The target is a small, largely helical DUF465 domain-containing protein from Marinicella litoralis. The site of interest runs along several of its helices and adjoining loops, and it mixes hydrophobic side chains with acidic and basic ones.

Target sequence: MMTQPKNIKALIQTAHYLQRPDIELLDKLQQLKDEIVRVSHQPEPDLKLHRFLMNHLKRTQQQLSEFRKSNSFDG

The binder is a helical miniprotein of 76 residues, and it starts as: SAERRRRAARRLRTVVSVLEDALEDARRAPENRPELVAEARALRENALERLRPELSPEEYEDARVVLTRLVRRIAA

A model of the two together, with the target as the first chain:
Amino acid sequence: MMTQPKNIKALIQTAHYLQRPDIELLDKLQQLKDEIVRVSHQPEPDLKLHRFLMNHLKRTQQQLSEFRKSNSFDG
Amino acid sequence: SAERRRRAARRLRTVVSVLEDALEDARRAPENRPELVAEARALRENALERLRPELSPEEYEDARVVLTRLVRRIAA
Repeated sequence: MMTQPKNIKALIQTAHYLQRPDIELLDKLQQLKDEIVRVSHQPEPDLKLHRFLMNHLKRTQQQLSEFRKSNSFDG
Repeated sequence: SAERRRRAARRLRTVVSVLEDALEDARRAPENRPELVAEARALRENALERLRPELSPEEYEDARVVLTRLVRRIAA
């Protein structure tokens, strides 16, 4: 049974180290997609921020693809 | 609630990861640093606005300090 982290800084570090790289990349992708949608629906969308988030989504997709290729023999 | 805080922590982790990527980008292409700083500040403000109702005041202050430090590193 897991104990609750004491503050947000420790929680961030714990979550980062305890998850598999592919699971972390998938989580990052989902968070980026959600944020992109939210920014797009603002009354005055910040187009530069939107493009910035889209670029990082693409980078994250590439990272996940590369990870899966290098781990295809290991299941 | 615990679920809300856990979701907020995941959201914060993602923002930190994006800012760390931006830091690397600023190091690789210093000519882009002014735009990256502006984008990083916008991301920080957006993230903190979304996190405020989900975190305790102590957790929120911790998040603000972490994100502000990252933005300052990008600007350096």

Every structure here, and every gain, loss or lack of change, is a computed estimate and not a measurement. Each mutant is compared with the parent sequence, meaning the best design up to that point.

What does p.Leu36Tyr do in the binder's second helix? The starting design has no reliable placement on the target, so Leu36 has no known partner. The replacement is predicted to be neutral, and the parent sequence stays. Tyr36 makes no consistent contact with the target, which may be why its ring and hydroxyl add nothing.

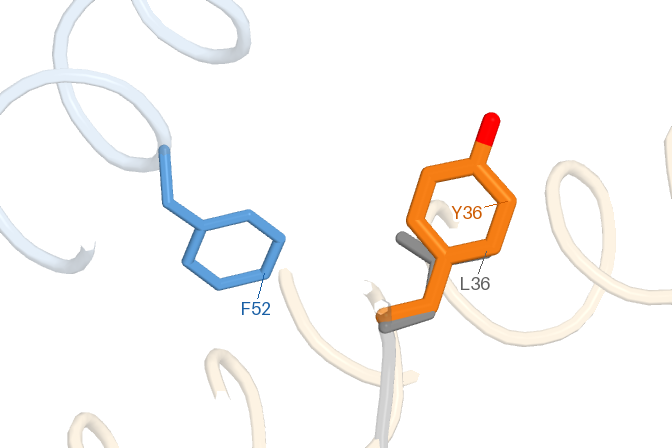
The site of p.Leu36Tyr beside target Phe52, with the old side chain in gray, the new one in orange and the target's residues in blue. Each close-up shows one of several predicted models, with close polar atoms joined by dashes; the discussion ignores those that don't recur across predictions.

What about p.Val16Ile, which adds one carbon to a side chain in the first helix? Val16 likewise has no contacts that can be assigned. The modelled interface improves greatly, and this mutant becomes the parent sequence. Ile16 only grazes target Ile12, too little to explain so large a change. The extra bulk may help the binder's helices settle into a shape that docks, but that is an inference.

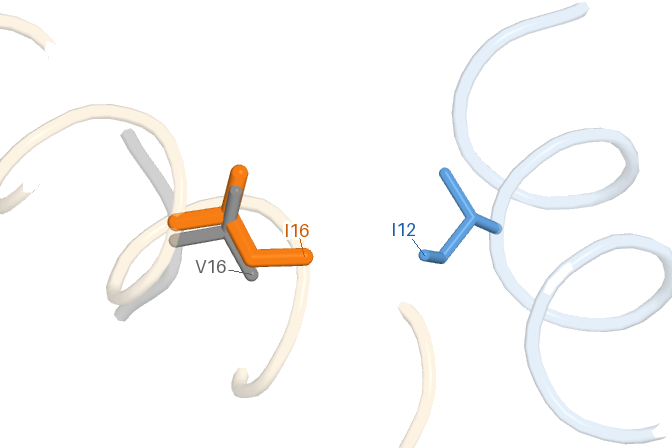
The replacement p.Val16Ile, shown with target Ile12.

How does the first helix respond to p.Thr14Asp? The binder's Thr14 rests against target Gln31 and Leu32. Predicted binding is much weaker, and the replacement is dropped. The mutant no longer docks convincingly. A likely reason is that aspartate lacks threonine's methyl group and brings a charge that is costly to bury against a leucine.

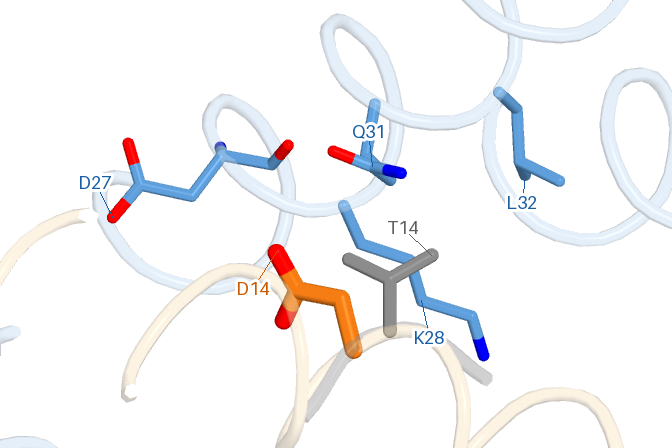
Binder position 14 in p.Thr14Asp, with target Asp27, Lys28, Gln31 and Leu32.

What follows from p.Arg10Phe, one turn back along that helix? The binder's Arg10 forms a salt bridge with target Asp27. This replacement is predicted to be strongly deleterious, so the parent sequence is kept. No trustworthy complex emerges, probably because a phenyl ring offers neither a positive charge nor a hydrogen bond to the carboxylate.

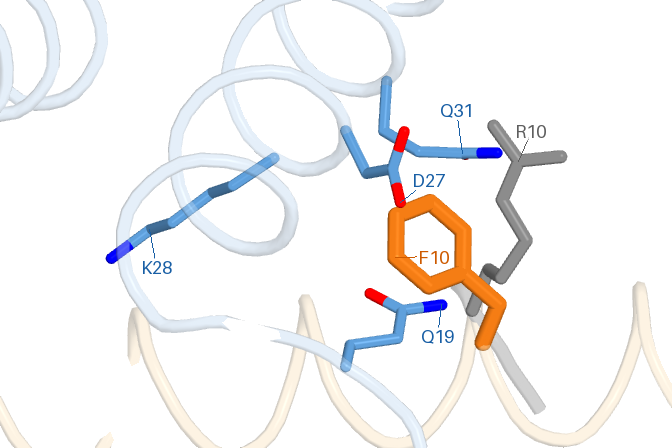
A view of p.Arg10Phe near target Gln19, Asp27, Lys28 and Gln31.

How does p.Arg11Tyr/p.Asp25Glu/p.Glu59Val fare? In the first helix, Arg11 brushes target Gln31 and Asp25 pairs with target Arg59, while Glu59 in the third helix lightly touches target Asn7 and Ile8. The modelled interface deteriorates sharply, and none of the three is retained.

Tyr11 lies against target Glu35 and hydrogen bonds to it, Glu25 keeps the salt bridge, and Val59 skims target Asn7 and Leu11. Elsewhere, the binder's Arg13, Asn46 and Val66 gain contacts with target Glu24, Gln42 and Pro5 respectively, while its Asp21 stops packing against target Arg59. These mostly attractive contacts do not explain the decline, and no single replacement can be blamed.

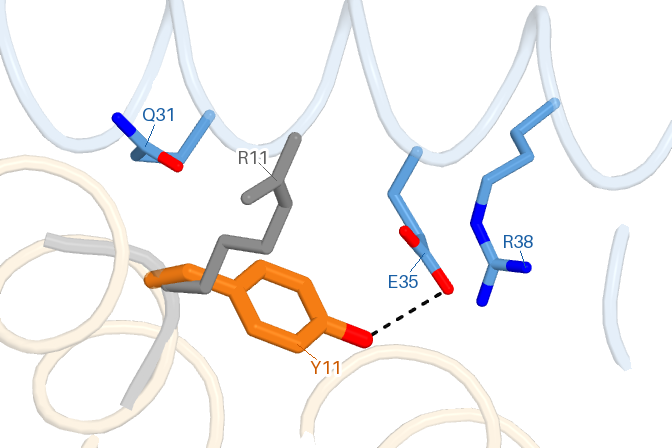
The p.Arg11Tyr replacement, with target Gln31, Glu35 and Arg38.

What happens with p.Arg5Ile, near the start of the first helix? Arg5 makes only glancing contact with target Leu11. The change is expected to reduce affinity substantially and is set aside. Ile5 does pack against that leucine, but the binder's Asp62 loses its contact with target Pro5. Perhaps the branched side chain shifts this end of the binder, though the contacts hardly account for the size of the effect.

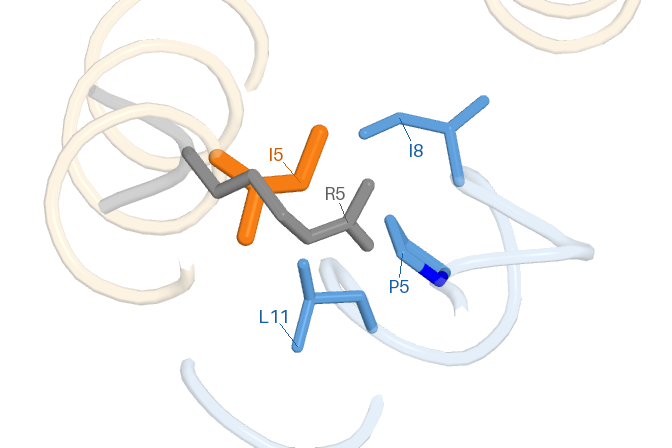
The site of p.Arg5Ile, with target Pro5, Ile8 and Leu11.

What does a charge reversal, p.Arg13Glu, do in the first helix? The binder's Arg13 lies against target Ala15 and forms a salt bridge with target Asp27. Predicted binding is far weaker, leaving the parent sequence unchanged. The mutant has no dependable docking position. Glutamate would bring negative charge toward target Asp27 and nearby Glu24, so repulsion is a plausible cause.

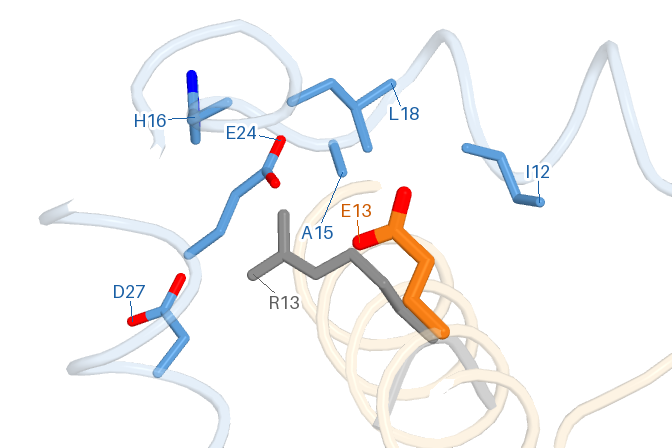
The replacement p.Arg13Glu among target Ile12, Ala15, His16, Leu18, Glu24 and Asp27.

And what of p.Arg69Met, in the third helix? Arg69 has only faint contact with Met1 and Gln4 at the target's amino terminus. The replacement is predicted to be highly deleterious and is discarded. The binder's placement becomes uncertain, which such slight contacts do not explain. The arginine may matter for the binder's own fold or overall charge.

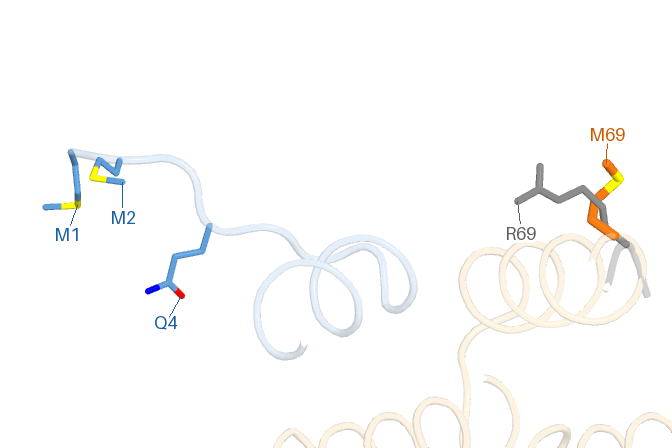
A view of p.Arg69Met beside target Met1, Met2 and Gln4.

What comes of p.Leu12Phe/p.Asn46Met/p.Arg50Gln? Leu12, in the first helix, packs against target Ile8 and Ile12. In the second helix, Asn46 hydrogen bonds to target Glu35 and Arg38 and rests on target Leu49. The binder's Arg50 lies along the same Glu35 and Arg38, forming a salt bridge with the former while sitting near the like charge of the latter.

The modelled interface deteriorates severely, and the parent sequence stands. No reliable complex remains. Methionine cannot reproduce the amide's hydrogen bonds, glutamine cannot form the salt bridge, and phenylalanine may crowd the isoleucines, but these possible causes cannot be separated.

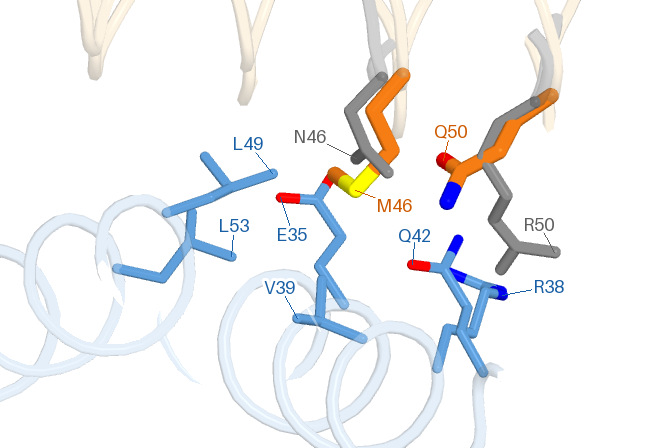
The replacements p.Asn46Met/p.Arg50Gln, with target Glu35, Arg38, Val39, Gln42, Leu49 and Leu53.

What does p.Arg50Leu do by itself? The binder's Arg50, as before, is attracted to target Glu35 and close to the positive charge of target Arg38. This mutant is expected to reduce affinity greatly and is not carried forward. It too lacks a credible docked arrangement. Both replacements at this position remove the charge, which suggests that the salt bridge is worth more than the neighbouring repulsion costs.

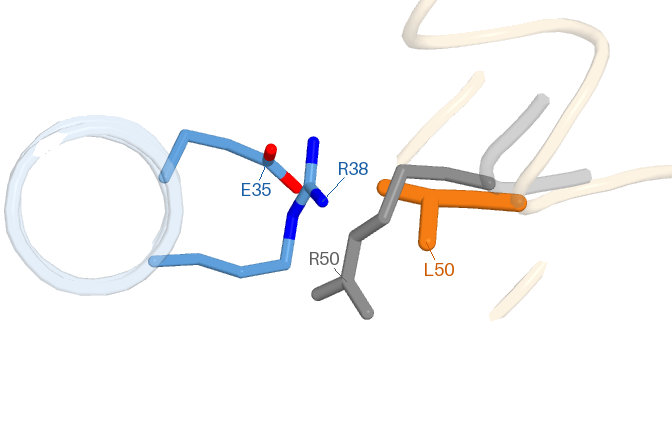
Binder position 50 in p.Arg50Leu, with target Glu35 and Arg38.

How does p.Arg6Glu/p.Glu39Gly/p.Asp62Ser compare, with one replacement in each helix? Arg6 has no consistent partner, Glu39 lies against target Phe52, and Asp62 against target Pro5 and Ile8. Predicted binding is stronger, and all three pass into the new parent sequence.

Glu6 now grazes target His16, Gly39 has only slight contact with target Phe52, and Ser62 keeps the packing against target Ile8 but not Pro5. Removing carboxylates from beside hydrophobic groups may lower the cost of shedding water there, although no one replacement can be given the credit.

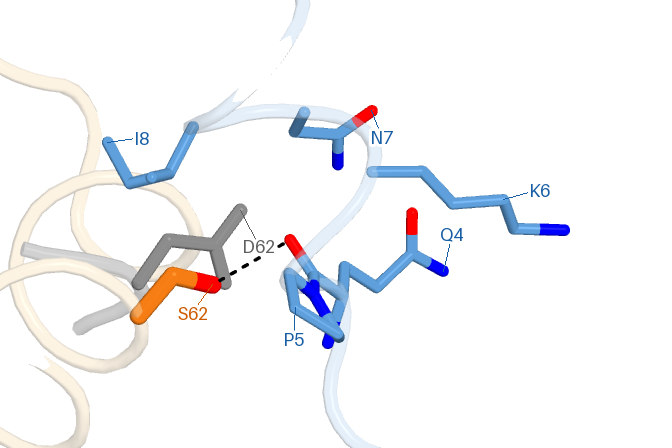
The p.Asp62Ser replacement, with target Gln4, Pro5, Lys6, Asn7 and Ile8.

What if position 13 takes a hydrophobic side chain, in p.Arg13Ile? In the current parent sequence, Arg13 packs against target Ile12 and Leu18 and pairs with target Asp27. The modelled interface is essentially unchanged, so arginine stays. Ile13 retains only the packing against target Ile12. The salt bridge thus seems dispensable here, and the earlier glutamate probably suffered from its negative charge, though it was tried in a different parent sequence.

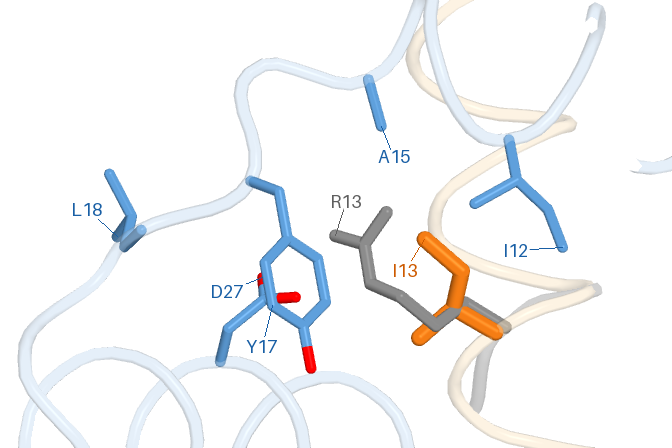
A view of p.Arg13Ile with target Ile12, Ala15, Tyr17, Leu18 and Asp27.

What is the effect of p.Arg10Asn/p.Arg28His/p.Glu35Ala? In the first helix, Arg10 rests on target Tyr17 and pairs with target Asp27, while Arg28 sits near the like charge of target Arg59. The binder's own Glu35, in the second helix, forms a salt bridge with target Arg51. The combination is predicted to be deleterious and is left behind.

Asn10 merely brushes target Ala15, Asp27 and Gln31, and neither His28 nor Ala35 keeps a steady contact. The lost salt bridges plausibly outweigh any relief from repulsion. That agrees with the phenylalanine result at position 10, without isolating its share here.

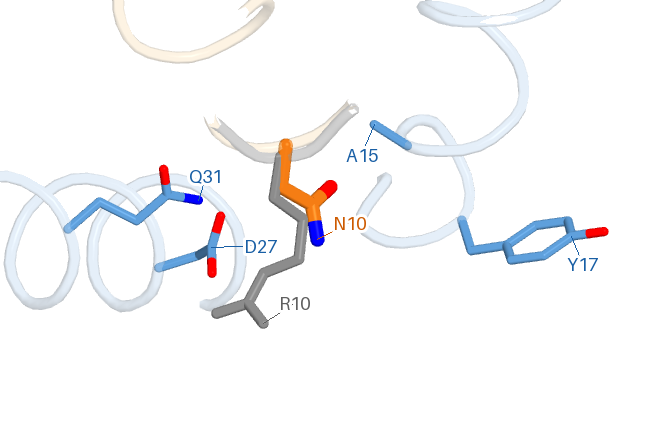
The p.Arg10Asn replacement, with target Ala15, Tyr17, Asp27 and Gln31.

What does removing a methyl group do in p.Ala40Gly? Ala40, in the second helix, is only just in contact with target Phe52. The replacement is predicted to be neutral, and alanine is retained. Gly40 has a similarly faint contact, while the binder's Leu12 comes away from target Ile8. Apparently neither the methyl group nor that distant packing contributes much.

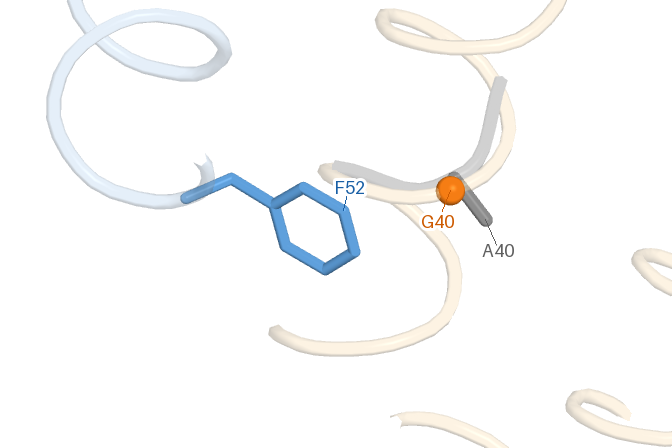
The site of p.Ala40Gly beside target Phe52.

What about lengthening an acidic side chain, with p.Asp21Glu? Asp21, in the first helix, forms a salt bridge with target Lys28 and lies against target Arg59. The change is expected to enhance affinity, and the mutant becomes the parent sequence.

Glu21 forms salt bridges with both target Lys28 and Arg59, hydrogen bonds to target His56, and packs against that histidine and arginine. The extra methylene probably gives the carboxylate the reach to serve these partners together. Elsewhere, the binder's Arg11 gains a salt bridge with target Glu35, while its Leu12 and Ser17 lose packing against target Ile8 and Lys28 respectively.

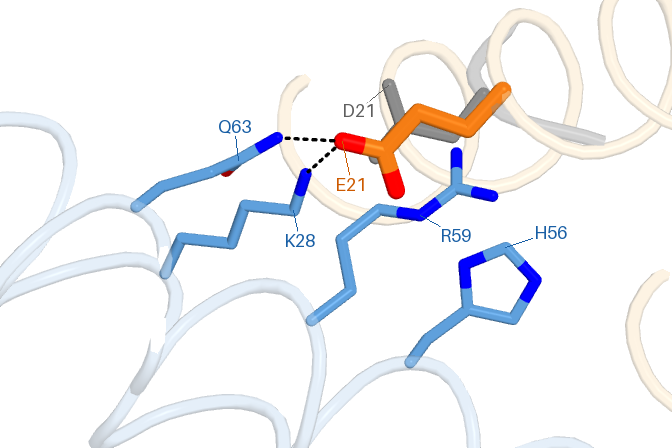
The replacement p.Asp21Glu, with target Lys28, His56, Arg59 and Gln63.

Where does p.Asp25Gly/p.Gly39Asp/p.Asn46Gln lead? In the first helix, Asp25 pairs with target Arg59. In the second, Gly39 skims target Phe52, and Asn46 hydrogen bonds to target Glu35 and Arg38 while resting on target Leu49. Predicted binding is much weaker, and the parent sequence is kept.

Gly25 loses steady contact, Asp39 presses against target Phe52, and Gln46 keeps target Leu49 but hydrogen bonds to target Gln42 instead. The binder's Arg11 loses its salt bridge with target Glu35, although its Leu12 and Arg13 gain contacts with target Ile8 and His16 respectively. Lost polar pairings, a glycine that loosens the helix and an acid returned to the aromatic ring could each contribute.

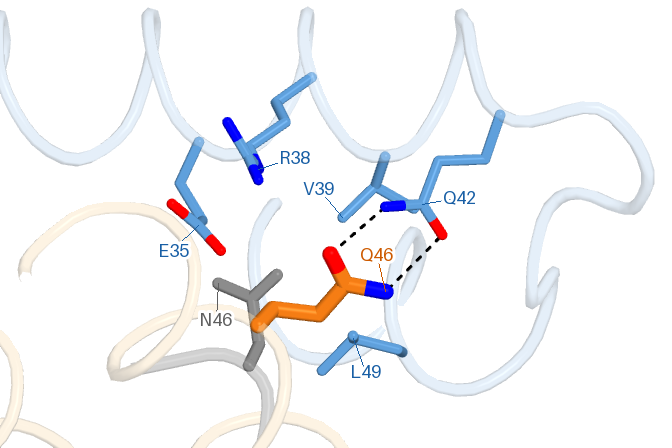
The p.Asn46Gln replacement, with target Glu35, Arg38, Val39, Gln42 and Leu49.

The best design overall is therefore the parent sequence carrying p.Arg6Glu/p.Val16Ile/p.Asp21Glu/p.Glu39Gly/p.Asp62Ser. Its predicted binding is far stronger than that of the starting design, and its interface is modelled with confidence.

Final sequence: SAERRERAARRLRTVISVLEEALEDARRAPENRPELVAGARALRENALERLRPELSPEEYESARVVLTRLVRRIAA

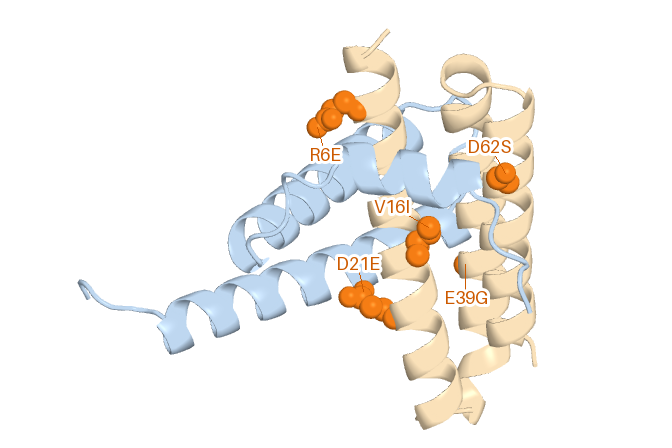
The whole final complex, with the target in pale blue, the binder in pale orange and the side chains that differ from the start as orange spheres.

So what does this target want from a binder? The predictions favor a first helix whose charges complement the target's. Arg10 meets target Asp27, Arg11 meets target Glu35, and Arg13 ends up paired with target Glu24, though isoleucine is tolerated in its place. Farther along, the long acid Glu21 reaches target Lys28, His56 and Arg59, with Asp25 also engaging that arginine. Between these groups, the predictions favor uncharged Thr14 against target Gln31, and isoleucine over valine at position 16.

On the second helix, they favor Arg50 and probably the short amide of Asn46 facing target Glu35 and Arg38, with the binder's Glu35 paired to target Arg51. The binder's Val18, Ala22, Ala42 and Leu43 cover the hydrophobic patch around target Leu49 and Phe52, and its Leu55 rests on target Leu11, though none of these was varied. Small, uncharged residues appear to suit binder positions 39 and 62.

The predictions argue against acids at binder positions 13 and 14, against removing the positive charge at 10 or 50, and against swapping Arg5 or Arg69 for hydrophobic residues merely because their contacts look slight.